# Minibinder design notes: Chemotaxis protein CheW

Target, Chemotaxis protein CheW (possibly one domain of it): MTEQMLTGKDQIDNILQERARILAKPLDKEDGDGERIEVLSFMLNGEQYAVPMKYVKEVTLLRHLTSLPGTPDFILGIIGIRGRIISVTDLRVFFNLPRKGLSDYNKIIVLSGEGMEFAVLADQVNGVSSQNLSGLTAVPDTIRGIGKEFLSGVFPGPLILINAGAILTHPKLVVKRSDKRGR

Starting minibinder, 67 residues: SNYLPIFFQDAEAARHFLRAVETGEFDPEVYPRPPDSLRDIIARLATDYELEYRSPDGTIVQFRQRQ

Predicted complex (target, then binder):
Amino acid sequence: MTEQMLTGKDQIDNILQERARILAKPLDKEDGDGERIEVLSFMLNGEQYAVPMKYVKEVTLLRHLTSLPGTPDFILGIIGIRGRIISVTDLRVFFNLPRKGLSDYNKIIVLSGEGMEFAVLADQVNGVSSQNLSGLTAVPDTIRGIGKEFLSGVFPGPLILINAGAILTHPKLVVKRSDKRGR
Amino acid sequence: SNYLPIFFQDAEAARHFLRAVETGEFDPEVYPRPPDSLRDIIARLATDYELEYRSPDGTIVQFRQRQ
């Protein structure tokens, strides 16, 4: 009798199994001259994630994180970078990954686009690579809710591609411009 | 662009934060011992940013850096 609780690792394992199944098929692949994308790859909880480089403004060590009382659990806090104040988001909340404490080696990846700027936490940053979009496979259906919208697919490796455009523009994470006033 | 949205669990938490930015004073029940990093950030928000928008439910505040 196993509980229906899925962790982020279980979701990642499902992605990996789906990728292995797709790789076993003869690919109608050789759109090998197809579109390529540069990505920044990084680690969260032992799994590889990537963001498109076009959204990456900078990568730096996590230093001087300031917690804010009364923020939801996906907000680690805020940090100052060269005169800018930037919010640091914990993507593990959205992907149902186990949360672990910060280390001296944690990095942040500053993402920018659509008039929005925020940072995401990384356990480690692996670097930039070129990926063939023809190798991108679907996100497994076992990922639900807001986390599903934030994933574009899986490259070989596996390397999980984050839909950074969706995060930067998501209505629940980005305040839409409006004449309305809050209290 | 220089937008800074900050998400709070509820409107009360956001109001306490905005009060601190607007007045420089920390409510001791919410911020009993604000660390220097928080004091510095609040001062920079008051000096270098403007409150541009607050969501209808009051949980999201958005600042824009002054030019």

All structures and binding outcomes on this page were computed, and none has been measured in the laboratory.

## 1. Q62R

Predicted annotation for Q62R: affinity-enhancing. The variant became the current lead. Position 62 lies on the binder's third strand. Q62 had made no steady contact with the target, whereas R62 lightly touched the target's M116 and V175. Arginine is longer than glutamine and carries a positive charge, so the extra reach may have helped, although the new contacts were slim.

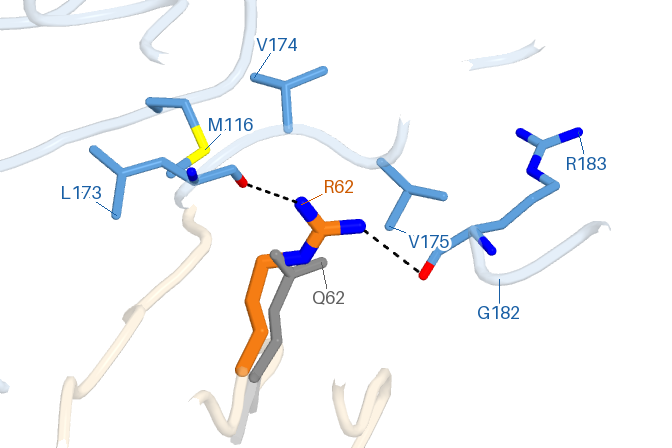
Close-up of Q62R, with the old side chain in gray, the new one in orange and target residues including M116, V174 and V175 in blue. The close-ups each come from a single predicted structure, whose polar contacts are dashed; the text counts only contacts that most of the models share.

## 2. I60W + R62F

It would seem that I60W + R62F left predicted affinity for the target lower, so the current lead stayed. Both positions are on the binder's third strand. I60 had only brushed the target's K172, while W60 lay against V174. R62 had touched M116 and V175 lightly, and F62 packed more firmly against M116. The binder's N2 also gained a hydrogen bond to S112 and contacts with G115 and M116. The contacts therefore grew while the prediction fell, and they do not explain the result. Nor can the two changes be separated.

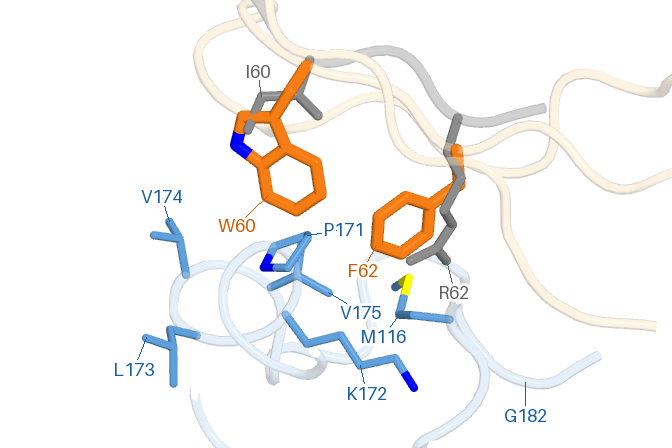
Close-up of I60W + R62F, with target residues including M116, K172 and V174.

## 3. N2F + Y53Q

Entry for N2F + Y53Q: relative to the current lead, predicted binding persisted about unchanged, and the variant was not carried forward. N2, on the binder's first strand, had rested against the target's R84. F2 instead contacted S112, G115, M116 and E117, and neighboring Y3 gained backbone-to-backbone hydrogen bonds with G115 and E117. On the second strand, Y53 had packed against V175, but Q53 made no steady contact. Losing the aromatic ring at 53 may have offset the gains around position 2, though the pair was never split.

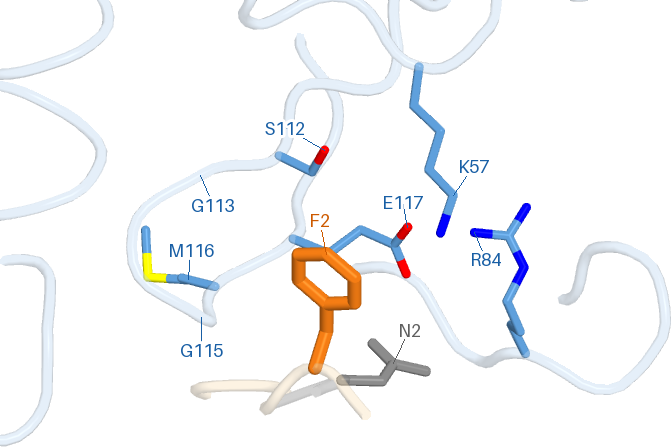
Close-up of N2F, with target residues including R84, G115, M116 and E117.

## 4. D10R

D10R was likely, relative to the current lead, neutral for binding the target, so the lead did not change. D10 sits in a binder loop and had no steady contact with the target. R10 managed only a light touch on the target's G70. Even a reversal of charge, from negative to positive, seems to have mattered little at a position so loosely engaged.

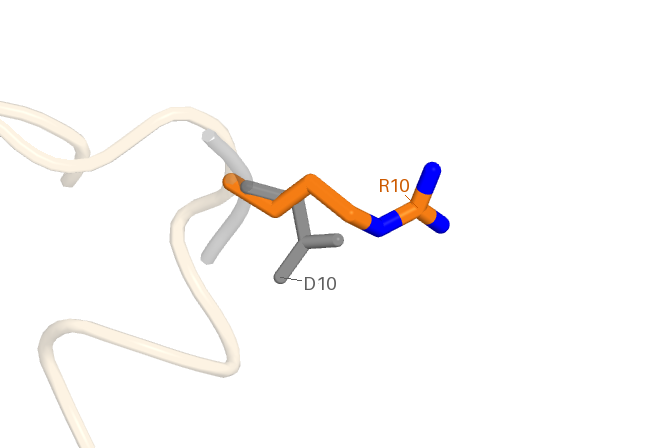
Close-up of D10R, where no target residue is close enough to be drawn.

## 5. F7P + I41M

The modelled interaction between the target and the F7P + I41M variant benefited, and this variant became the current lead. On the binder's first strand, F7 had packed against the target's P72, F74, I75, K172 and L173. The smaller P7 kept the first three and lost the last two. On the second helix, I41 had covered T66, I78 and I85; M41 kept all of these and added I79. Elsewhere, F8 gained contact with G70, while S37 lost its hydrogen bond to T66. Methionine's long, nonpolar side chain may suit this greasy patch, but the gain cannot be assigned to either change alone.

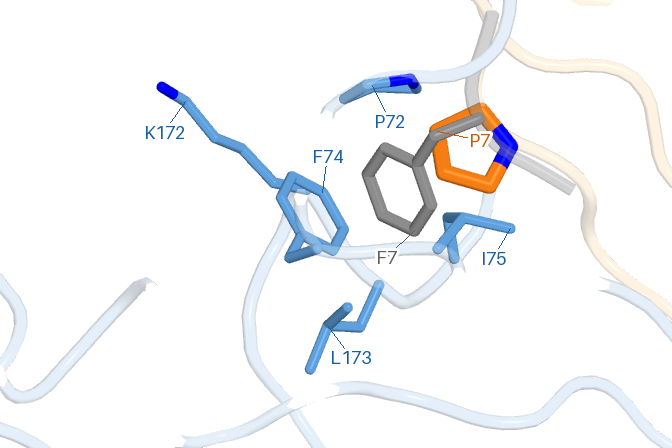
Close-up of F7P, with target residues P72, F74, I75, K172 and L173.

## 6. F8S

The F8S variant's predicted affinity probably sank below that of the current lead, which was kept. F8, in the loop after the first strand, had packed against the target's G70 and T71. S8 made only faint contact with G70, T71 and P72, and the binder's R44 lost its contact with I85. Serine is small and polar, so the likeliest cost was the nonpolar surface that the phenylalanine ring had supplied.

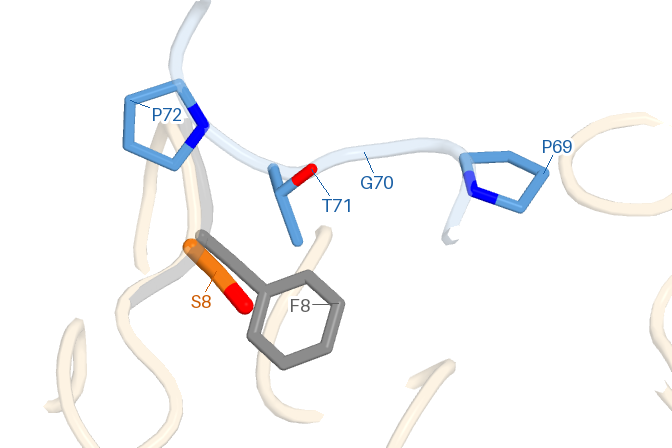
Close-up of F8S, with target residues P69, G70, T71 and P72.

## 7. L4Q + L45W

Predicted annotation for L4Q + L45W: strongly affinity-reducing. The current lead remained in place. L4, on the first strand, had packed against the target's I85, I86 and S87, and L45, on the second helix, had also rested on I85. The model could not place this variant on the target reliably, so it offers no new contacts to compare. Polar glutamine is a poor match for the isoleucines that L4 had covered, which may have contributed. The share due to the bulkier W45 is unknown.

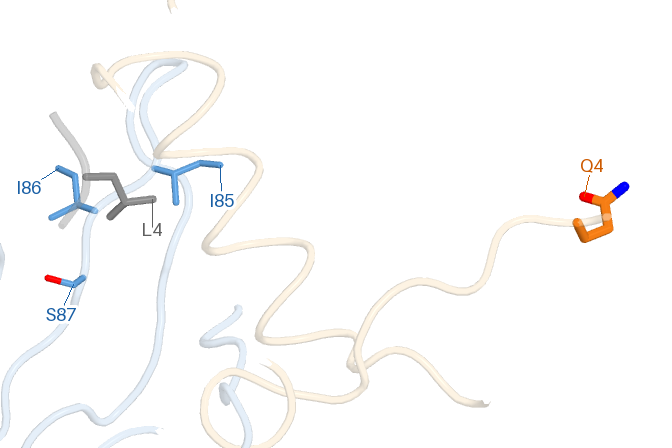
Close-up of L4Q, with the variant laid onto the earlier design's pose and target residues I85, I86 and S87 shown.

## 8. N2Q

It would seem that N2Q left predicted affinity for the target about where it was, and the current lead stood. At this first-strand position, N2 had packed against the target's R84. Q2 gave that up for a slight contact with G115. Asparagine and glutamine are both polar and uncharged, differing mainly in length, which may be why the exchange made little difference.

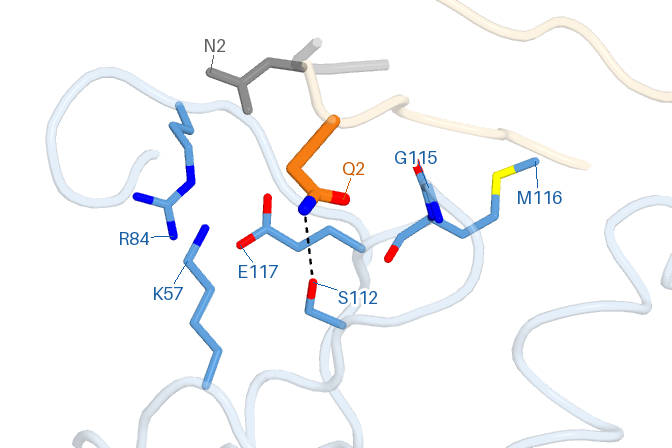
Close-up of N2Q, with target residues including R84, G115 and M116.

## 9. R44Q + Y49K

Entry for R44Q + Y49K: relative to the current lead, predicted binding deteriorated sharply, and the variant was dropped. R44, on the second helix, had packed against the target's I85. Y49, on the second strand, had packed against the same residue and formed a hydrogen bond to its backbone. With both changed, the model gave no dependable placement on the target. Lysine has no aromatic ring to lay against I85, which may have hurt, but this variant alone could not show which change was responsible.

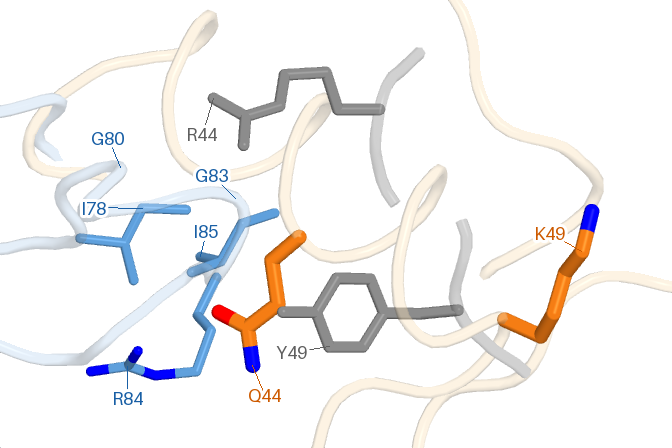
Close-up of R44Q + Y49K, with the variant laid onto the earlier design's pose and target residues including G83 and I85 shown.

## 10. P7G + S55G

P7G + S55G was likely, relative to the current lead, detrimental to binding the target, and the lead was unchanged. P7, on the first strand, had packed against the target's P72, F74 and I75. G7 kept only weak contact with T71, P72 and I75. S55, in a loop, had no steady contact either before or after its change. Glycine has no side chain to fill the space left by proline, a plausible cause of the drop, though an effect from S55G cannot be excluded.

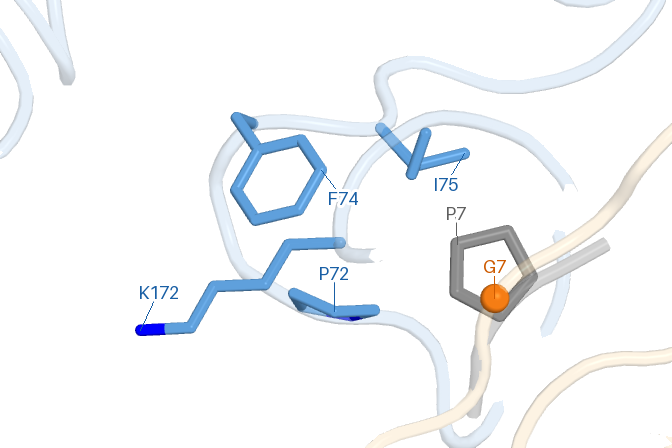
Close-up of P7G, with target residues P72, F74, I75 and K172.

## 11. Q9E + L45R

The modelled interaction between the target and the Q9E + L45R variant suffered, so the current lead was retained. Q9, in a loop, had a backbone-to-backbone hydrogen bond with the target's G70, a side-chain hydrogen bond to the backbone of T71, and contacts with G70, T71 and P72. E9 kept all but the bond to T71. On the second helix, R45 still rested on I85, as L45 had. The whole pose shifted, however. N2 exchanged R84 for S112, G115 and M116, and L4 lost I85 and I86. That loss of nonpolar contact may account for part of the decline, but neither change can be singled out.

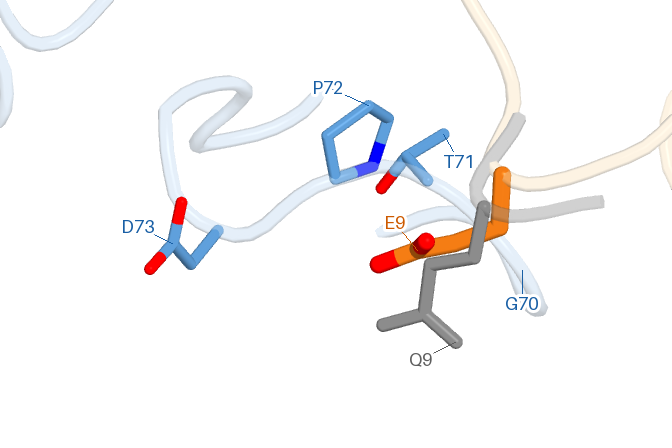
Close-up of Q9E, with target residues G70, T71, P72 and D73.

## 12. L38N + V61L

The L38N + V61L variant's predicted affinity probably stayed level with the current lead, which was not replaced. L38, on the second helix, had packed against the target's T66, while N38 formed a hydrogen bond to the backbone of S67. On the third strand, V61 had barely met V175, and L61 had no steady contact. F8 also lost its contact with G70. At position 38, a new polar contact may have made up for the lost nonpolar one.

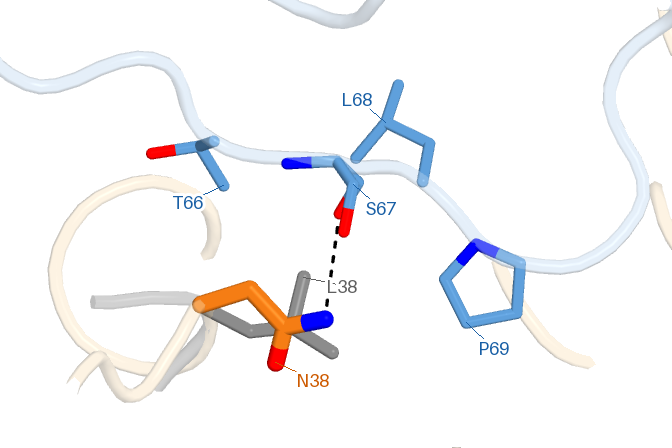
Close-up of L38N, with target residues T66, S67, L68 and P69.

## 13. R44Q

Predicted annotation for R44Q: affinity-neutral. The current lead carried on. R44 had packed against the target's I85. Q44 did the same and added a hydrogen bond to the backbone of G83, while S37 gained one to T66. Glutamine, though uncharged, seems long and polar enough to serve here. Because R44Q was tolerated alone, the collapse of R44Q + Y49K points to Y49K, or to the two changes acting together.

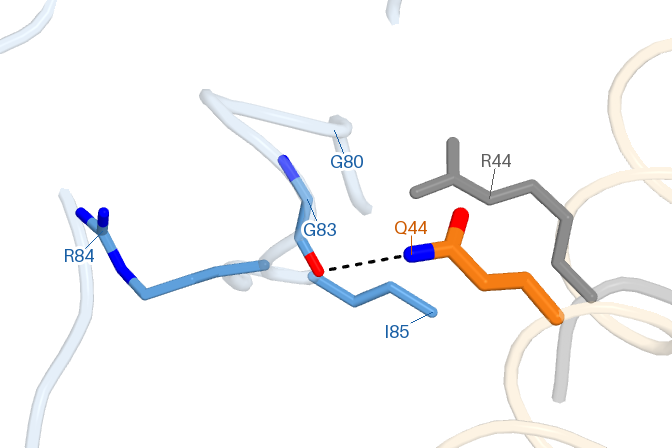
Close-up of R44Q, with target residues G80, G83, R84 and I85.

## 14. A13M + V61I

It would seem that A13M + V61I left predicted affinity for the target about where it was, and the current lead held. A13, on the first helix, had packed against the target's G70, and the larger M13 did too. V61's light contact with V175 disappeared with I61, and F8 lost its contact with G70. The extra bulk at position 13 reached no additional target residue, which fits the flat result.

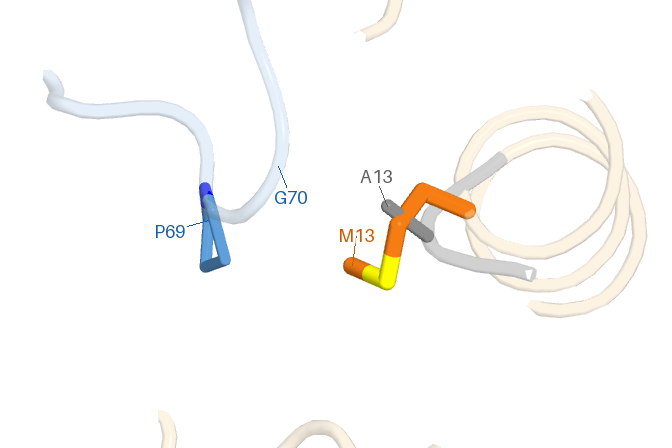
Close-up of A13M, with target residues P69 and G70.

## 15. P5N + L45I

Entry for P5N + L45I: relative to the current lead, predicted binding improved, and the variant became the new lead. P5, on the first strand, had packed against the target's M116. N5 kept that contact and added V174. Its backbone formed a hydrogen bond to S87, and its side chain formed others to the backbones of L173 and V175. On the second helix, I45 touched I78 and I85 only lightly, where L45 had packed against I85. P7 gained contact with L173 and R62 gained a hydrogen bond to the backbone of G115, while F8 lost G70 and Q9 lost its bond to T71. Asparagine's polar side chain can form hydrogen bonds that proline's cannot, a likely source of the gain, though L45I was not tested alone.

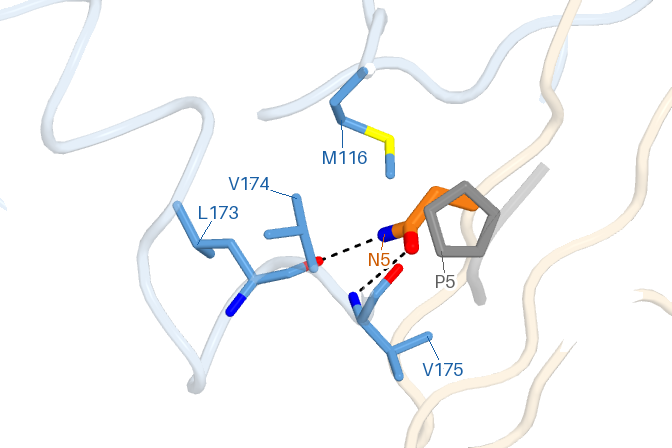
Close-up of P5N, with target residues M116, L173, V174 and V175.

## The final design

The P5N + L45I variant was the best overall. It differs from the start by Q62R, F7P, I41M, P5N and L45I, and its predicted binding is far better.

Final sequence: SNYLNIPFQDAEAARHFLRAVETGEFDPEVYPRPPDSLRDMIARIATDYELEYRSPDGTIVRFRQRQ

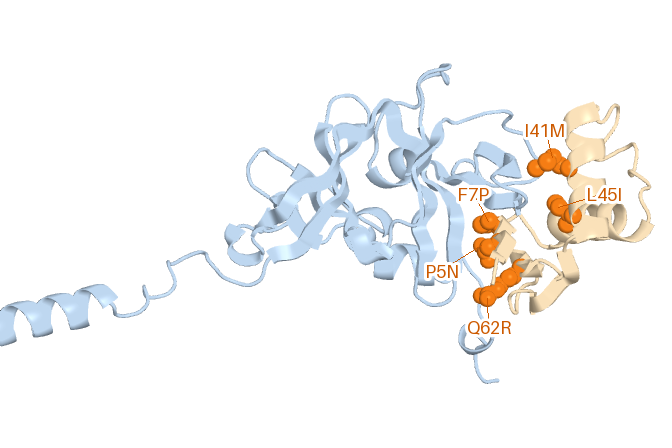
The whole final complex, with the target in pale blue, the binder in pale orange and the side chains that differ from the start as orange spheres.

## What this target wants from a binder

The predictions favor a first strand that pairs nonpolar cover with well-placed polarity. L4 covers the target's I85 and I86, and N5 forms hydrogen bonds to S87 and to the backbones of L173 and V175. P7 fits against P72, F74 and I75; glycine there did worse, albeit alongside S55G. Next to it, position 8 appears to need a large nonpolar side chain, as F8S showed on its own.

On the second helix, methionine at 41 suits the patch formed by T66, I78, I79 and I85, though it arrived together with F7P. Position 45 looks best kept aliphatic: variants with tryptophan or arginine there fell, though each carried a second change. Y49 is best left alone, since its ring and hydrogen bond both engage I85. On the third strand, R62 is favored over glutamine, and its replacement by phenylalanine, together with I60W, lowered the prediction despite added contacts.

Positions 2, 10 and 44 tolerated the changes tried singly, so they offer room for other needs. Positions 13, 38 and 61 also appeared tolerant, but only in pairs. The main things to avoid are polar replacements where the binder covers the isoleucines, loss of bulk at position 8, and the assumption that more contacts must mean a better prediction.